Client: A histidine on one of the target's helices faces my nanobody. The target is a putative Se/S carrier protein-like domain-containing protein from a Coriobacteriales bacterium.

Target sequence: MTNFYVLFESHTYGMALYRYCRDRNICVRISPTPRAASVCCGMSLLVSPEDIEAVRKCIEESGIAVLKVVELPQQINPKRDIYC

Starting nanobody: QVQLQESGGGLVAAGGSLRLSCAASGNVSYLFWAGWYRQAPGKERELVASISSSGRTEYADSVKGRFTISRDNAKNTVYLAMASLKPEDTAVYYCAALVYLIVDGDPILDDDELYWGQGTQVTVSS

Co-folded model of the target and the binder:
Amino acid sequence: MTNFYVLFESHTYGMALYRYCRDRNICVRISPTPRAASVCCGMSLLVSPEDIEAVRKCIEESGIAVLKVVELPQQINPKRDIYC
Amino acid sequence: QVQLQESGGGLVAAGGSLRLSCAASGNVSYLFWAGWYRQAPGKERELVASISSSGRTEYADSVKGRFTISRDNAKNTVYLAMASLKPEDTAVYYCAALVYLIVDGDPILDDDELYWGQGTQVTVSS
Repeated sequence: MTNFYVLFESHTYGMALYRYCRDRNICVRISPTPRAASVCCGMSLLVSPEDIEAVRKCIEESGIAVLKVVELPQQINPKRDIYC
Repeated sequence: QVQLQESGGGLVAAGGSLRLSCAASGNVSYLFWAGWYRQAPGKERELVASISSSGRTEYADSVKGRFTISRDNAKNTVYLAMASLKPEDTAVYYCAALVYLIVDGDPILDDDELYWGQGTQVTVSS
């Protein structure tokens, strides 16, 4: 199983996209950036495979700066398994 | 239960200074991210300053050089030092945070919730 991580140069951009998507009832979660994608203390958005197309549309519509989107194996965390 | 409590707002003359505080309470291990937002009447809420768990800060252009965000990890408290205040800074200021909770002795990021304070009014008179 995999999930997607939207990566940012700035946690301000991350918070902006987070709120943009949540205002549109798109399930995104804030996550520390996985070490496989960047330094572990960065901020990223965690997106399920079912939602990634909607999130890509949000990125395009909003114009919010995104560094890249990466696909990684699912990271196990009991609190992160709570659905929107 | 996590609660954020702001304090330190009030009325100040232009050119003056204020320091806002935001204390996190409840089952909180530490703050992953915290930010100060403000909302003036008739305007959208905007992020003005933020600080990461590693201490990296970011500021809106409108406040750079005048506002300083800081944190005290021992107290789970975030501060906003505001200097050279202008009438345009008049707004309700809200603290927001992403927190690590303590769950069975382990810090777990609460990634489904951005916690908000109730806001503190800052009024800058000319």

Consultant: That is target H11, numbering sequentially along each chain. Binder W33 rests against it and E58 hydrogen-bonds beside it, while acidic CDR3 residues meet target R22, K79 and R80. Every structure and verdict here comes from prediction, with nothing measured in an assay. Each variant is compared with the baseline, the best design so far.

Client: Would swapping the baseline for the I51L, D111P, D112G, L114Q variant improve our hit?

Consultant: No, a predicted setback. In CDR3, D111 and D112 give up the charges that pair with target R80 and R22, and L114 loses its hydrophobic fit against target M15. The variant has no reliable pose, so its new contacts are unknown.

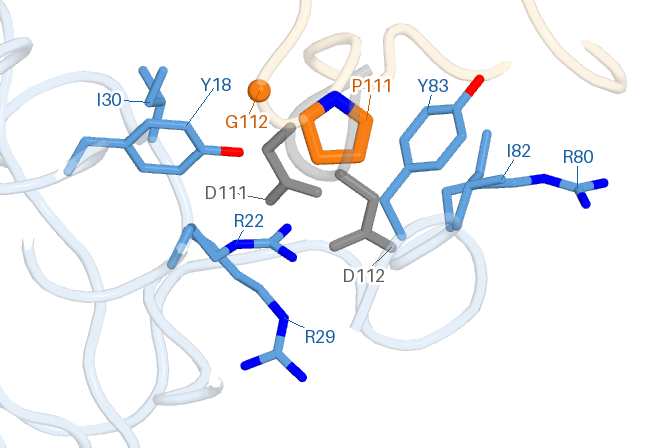
D111P and D112G near target R22, R29 and R80, with old side chains gray, new ones orange and target residues blue. Here and below, any dashes link polar atoms that lie close in one sampled model; a bond that most other predictions lack is treated as absent in the text.

Client: Do S50I and D111Y render the binder less effective?

Consultant: Yes, less effective in the model, which cannot place it with confidence. S50 in CDR2 only grazes target H11 and T12, while D111 lies against target R29 and pairs with R80. Either larger side chain might crowd its site.

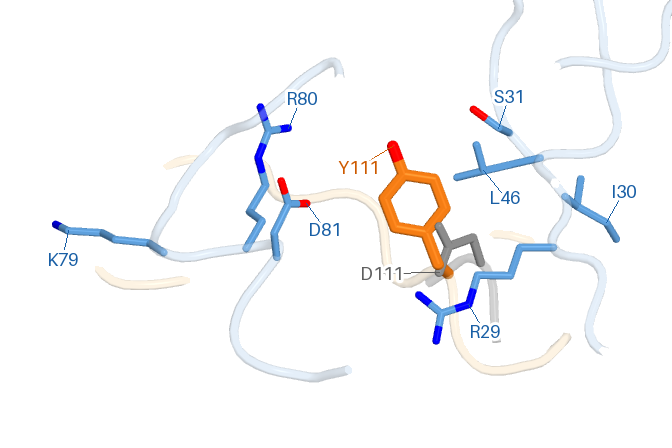
D111Y near target R29, I30 and R80.

Client: If we make L109H and D111Y, do we lose affinity?

Consultant: Yes, predicted affinity falls, and the pose is uncertain. Tyrosine again removes the charge at 111, and a polar ring replaces the CDR3 leucine that sits on target P32.

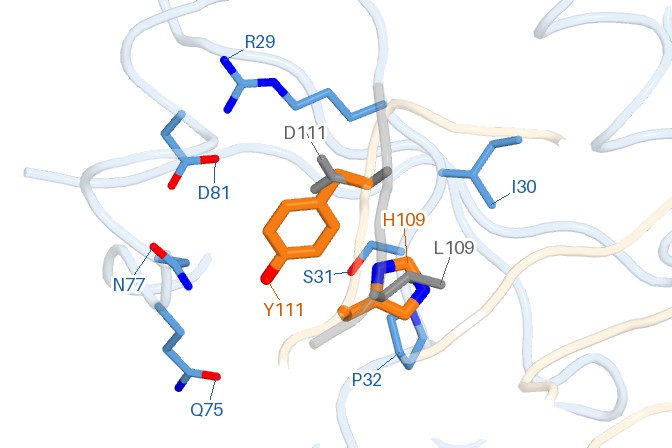
D111Y and L109H near target R29, S31 and P32.

Client: Tell me if S52G, E58D, I108L and D111L compromise binding.

Consultant: Yes, predicted binding is compromised, with no dependable pose. E58 in CDR2 hydrogen-bonds to target S10, T12 and the backbone of H11, and aspartate may fall short of them. Leucine at 111 also cannot form a salt bridge.

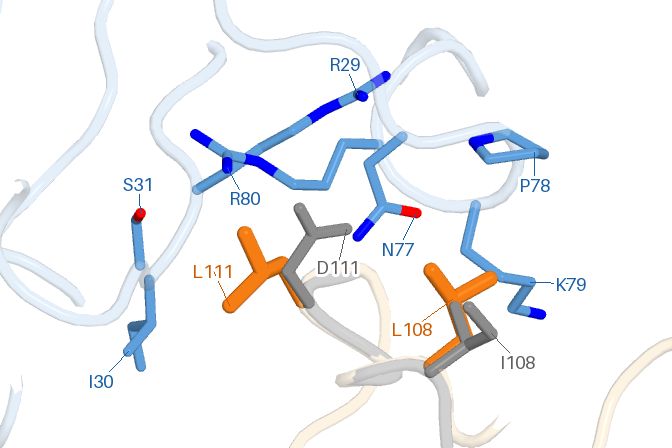
D111L and I108L overlaid on the earlier pose, near target R29, K79 and R80.

Client: Say we engineered in F32Y, S52N, D110Q and D111E. Gain, loss, or no real change?

Consultant: A predicted loss, with the pose unresolved. F32 in CDR1 lies on target P32 and M43, a nonpolar patch that may not welcome a hydroxyl. D110Q also removes the charge that pairs with target K79.

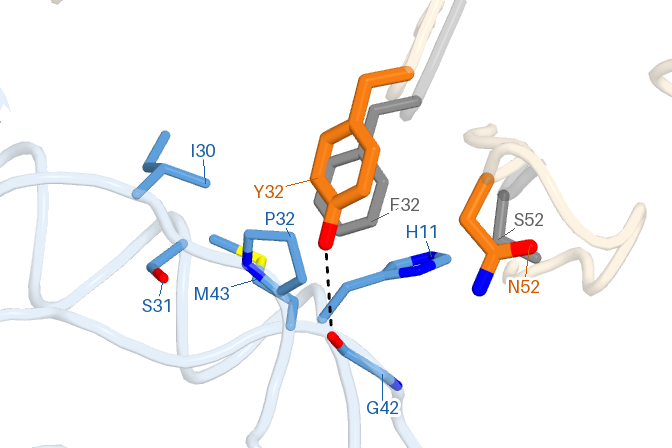
F32Y and S52N near target H11, P32 and M43.

Client: Does the I51H, R56Q, D110Q, D111E variant enhance binding?

Consultant: No, it reduces predicted binding and leaves no trustworthy pose. R56 in CDR2 bonds to the backbone of target E9 in the baseline, but the replacements shared with the previous variant may matter more: 110 is neutralized, and the acid at 111 is longer.

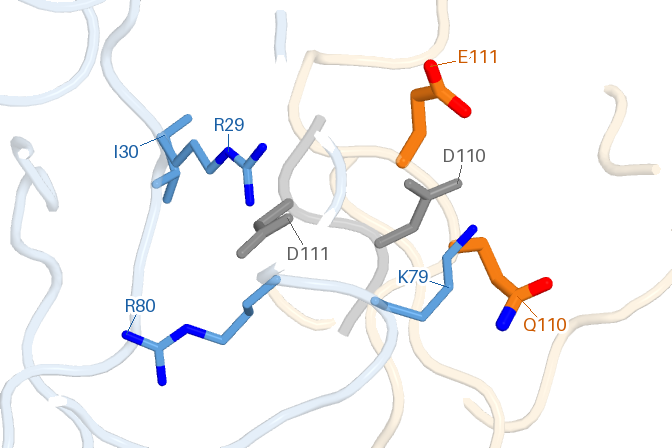
D111E and D110Q overlaid on the earlier pose, near target R29, K79 and R80.

Client: Would moving to F32Y, W33Y, D110S and D112E improve our hit?

Consultant: No, a computed setback, without a credible pose. W33 in CDR1 spans target H11, M15 and M43, which the smaller tyrosine may cover less well. Both CDR3 replacements also alter residues that form salt bridges.

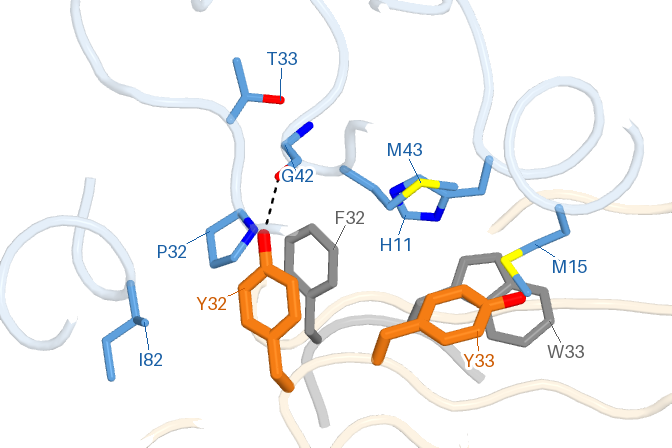
F32Y and W33Y near target H11, M15, P32 and M43.

Client: Do I108T and D110E make the binder less effective?

Consultant: Yes, it is predicted to be less effective, and its placement is uncertain. Both original residues lean on target K79. Threonine offers less hydrophobic surface, and glutamate may misplace the charge.

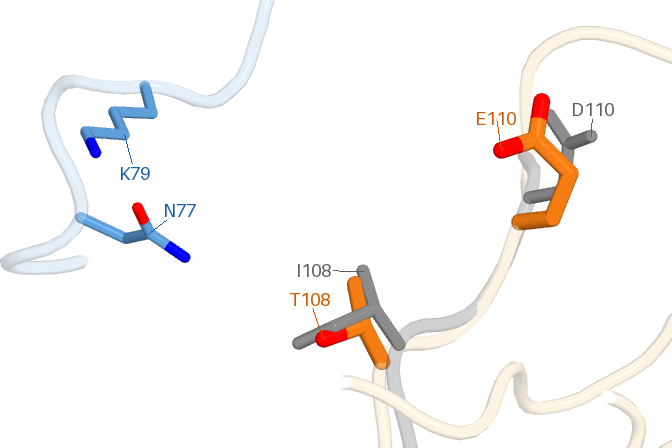
I108T and D110E near target N77 and K79.

Client: If we make R56S, I108V, D111N and D112R, do we lose affinity?

Consultant: No, we gain a great deal of predicted affinity, and this becomes the baseline. The salt bridges at 111 and 112 go, but binder L109, N111 and R112 form backbone-to-backbone hydrogen bonds with target I82. V108 meets target R80 through I82, and the backbone of S56 bonds to target H11. A better-seated CDR3 may explain it, though no single replacement can be credited.

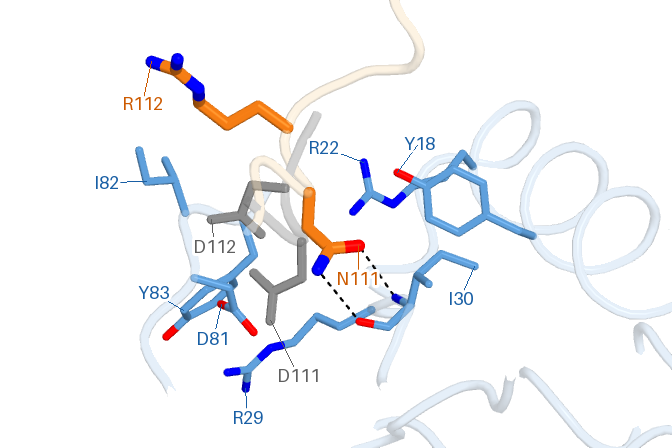
D111N and D112R near target R22, I30, I82 and Y83.

Client: Tell me if F32V, S50K, S56G and R112G compromise binding.

Consultant: Yes, severely in the prediction, and no clear pose remains. Valine shrinks the side chain covering target I30, P32 and M43, lysine replaces a small hydrogen-bond partner of target H11, and glycine strips away the side chain lying on target I82 and Y83.

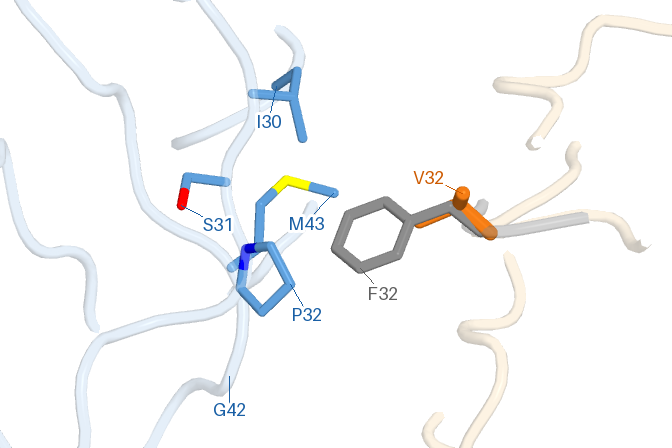
F32V overlaid on the earlier pose, near target I30, P32 and M43.

Client: Say we engineered in L98V and N111D. Gain, loss, or no real change?

Consultant: A predicted gain, and both carry forward. The restored D111 forms salt bridges with target R29 and R80, and its backbone bonds to that of target I30. V98 in CDR3 touches target M15 as well as I30, and binder D106 now pairs with target K79. An acid plausibly suits those arginines, though V98 may contribute too.

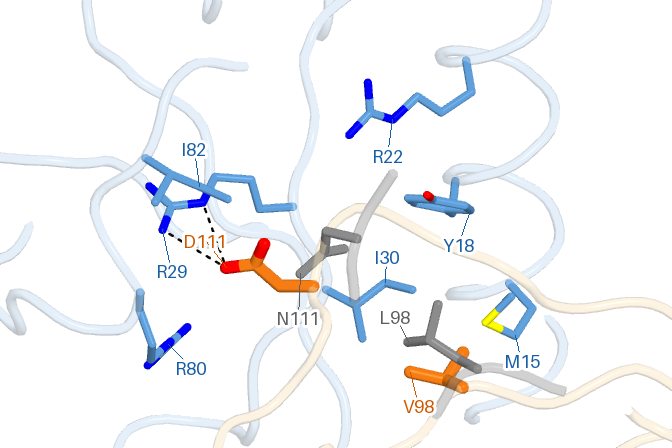
N111D and L98V near target M15, R29, I30 and R80.

Client: Does the S56Y, D111H variant enhance binding?

Consultant: No, it sharply reduces predicted binding. H111 still lies on target R29 and I30 but forms neither salt bridge. Y56 rests on target H11, which loses hydrogen bonds from the backbone at 56 and from binder E58. Either end of the interface could be responsible.

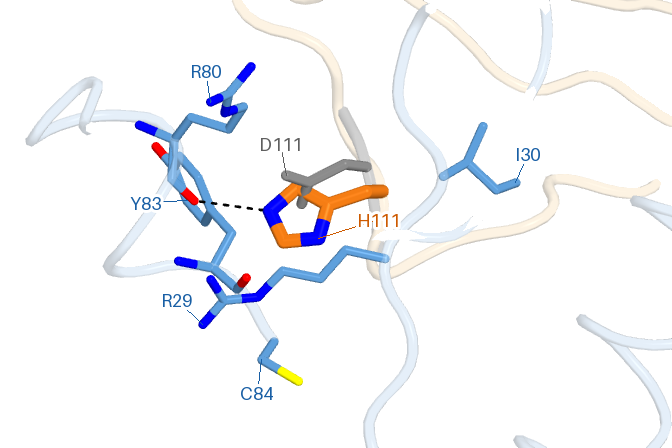
D111H near target R29, I30, R80 and Y83.

Client: Would swapping the baseline for Y30S, S52N, R112V and E113H improve our hit?

Consultant: Yes, a predicted improvement, and our new baseline. Binder R112 sits close to target R22 and R29, so valine probably relieves repulsion while keeping contact with target R22, Y83 and C84. N52 settles against target H11. Binder positions 30 and 113 have little or no contact either way.

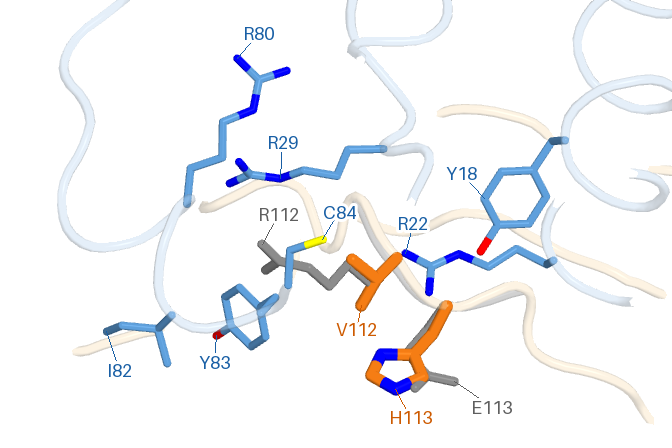
R112V and E113H near target Y18, R22, R29 and Y83.

Client: Do W33F, L109M, D110E and H113P render the binder less effective?

Consultant: Yes, less effective as modelled. F33 still touches target H11, M15 and M43, but lacks the ring NH that lets tryptophan hydrogen-bond to the histidine. M109 keeps contact with target P32, while E110 and P113 have no lasting partners.

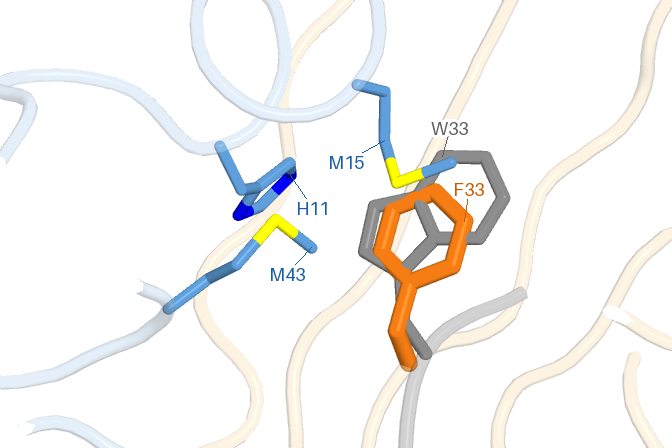
W33F near target H11, M15 and M43.

Client: If we make W33A, V98I, D111F and V112Q, do we lose affinity?

Consultant: Yes, predicted affinity falls steeply, with no convincing pose. Alanine removes the ring facing target H11, and phenylalanine removes the acid serving target R29 and R80, so two likely anchors go together.

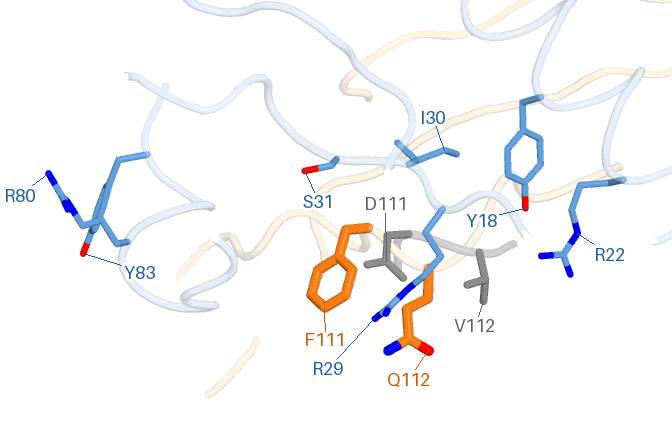
D111F and V112Q near target R22, R29, R80 and Y83.

Client: Tell me if S50Y, I51Q, E58Q and D106E compromise binding.

Consultant: Yes, predicted binding suffers badly, and the pose is undetermined. Tyrosine may crowd target H11, where S50 hydrogen-bonds. Glutamine may also disrupt the bonds E58 makes to target S10, H11 and T12, since its amide nitrogen cannot accept them.

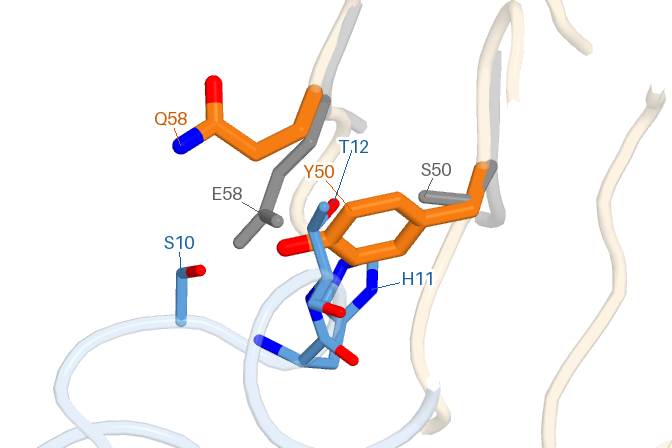
E58Q and S50Y overlaid on the earlier pose, near target S10, H11 and T12.

Client: Say we engineered in W33M and L109Q. Gain, loss, or no real change?

Consultant: A computed loss. Like phenylalanine, M33 keeps the neighbors but drops the hydrogen bond to target H11, which again suggests that packing alone is insufficient. Q109 leaves target P32, and its backbone bonds to target N77.

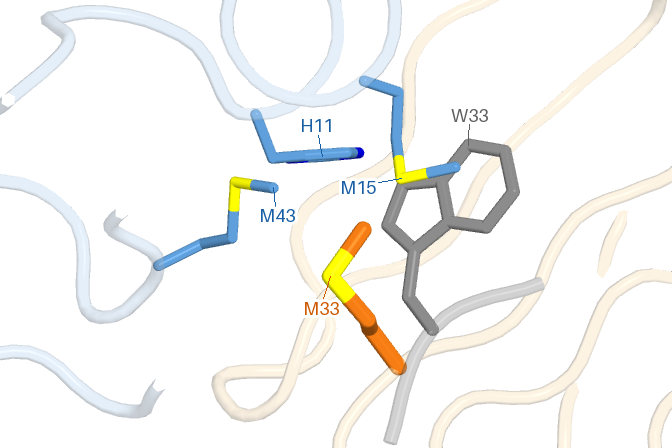
W33M near target H11, M15 and M43.

Client: Does the I51H, V108D, H113L, L114D variant enhance binding?

Consultant: No, it greatly reduces predicted binding. D114 gains a salt bridge with target R19 and a hydrogen bond to target Y18, but abandons M15, while D108 loses touch with target K79. The pose shifts, and binder W33 and S56 lose their bonds to target H11. The new pairing apparently cannot repay all that.

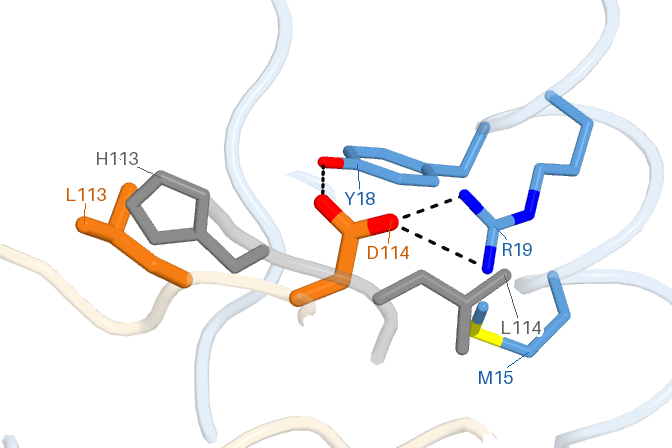
L114D and H113L near target M15, Y18 and R19.

Client: Which design comes out best overall?

Consultant: The one carrying Y30S, S52N, R56S, L98V, I108V, D112V and E113H, with aspartate back at 111. It has a confidently modelled interface and is predicted to bind far better than the start.

Final nanobody: QVQLQESGGGLVAAGGSLRLSCAASGNVSSLFWAGWYRQAPGKERELVASINSSGSTEYADSVKGRFTISRDNAKNTVYLAMASLKPEDTAVYYCAAVVYLIVDGDPVLDDVHLYWGQGTQVTVSS

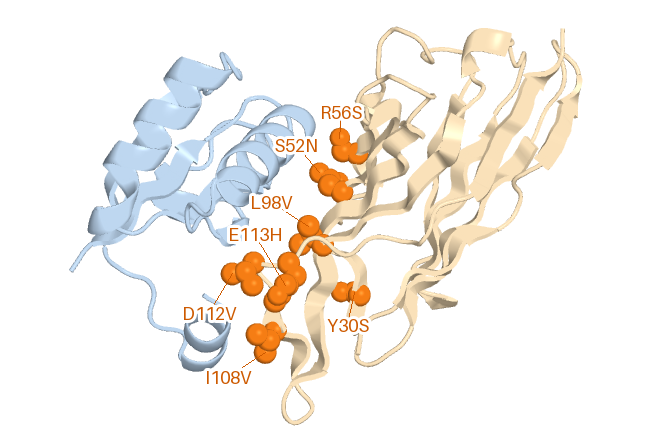
The final complex, with the target pale blue, the binder pale orange and side chains that differ from the start as orange spheres.

Client: So what does this target want from a binder?

Consultant: Replacements always come in groups here, so each preference is an inference. Around target H11, the predictions favor tryptophan at binder 33, glutamate at 58, and small polar residues at 50 and 56. They favor nonpolar F32, V98, L109 and L114 over target M15, I30, P32 and M43. On the basic side, they favor binder D111 for target R29 and R80, D106 and V108 for target K79, and a compact, uncharged V112 beside target R22 and Y83. They argue against bulky residues at 50 or 111, losing the tryptophan's hydrogen bond, and trading hydrophobic contacts at 108 and 114 for acids.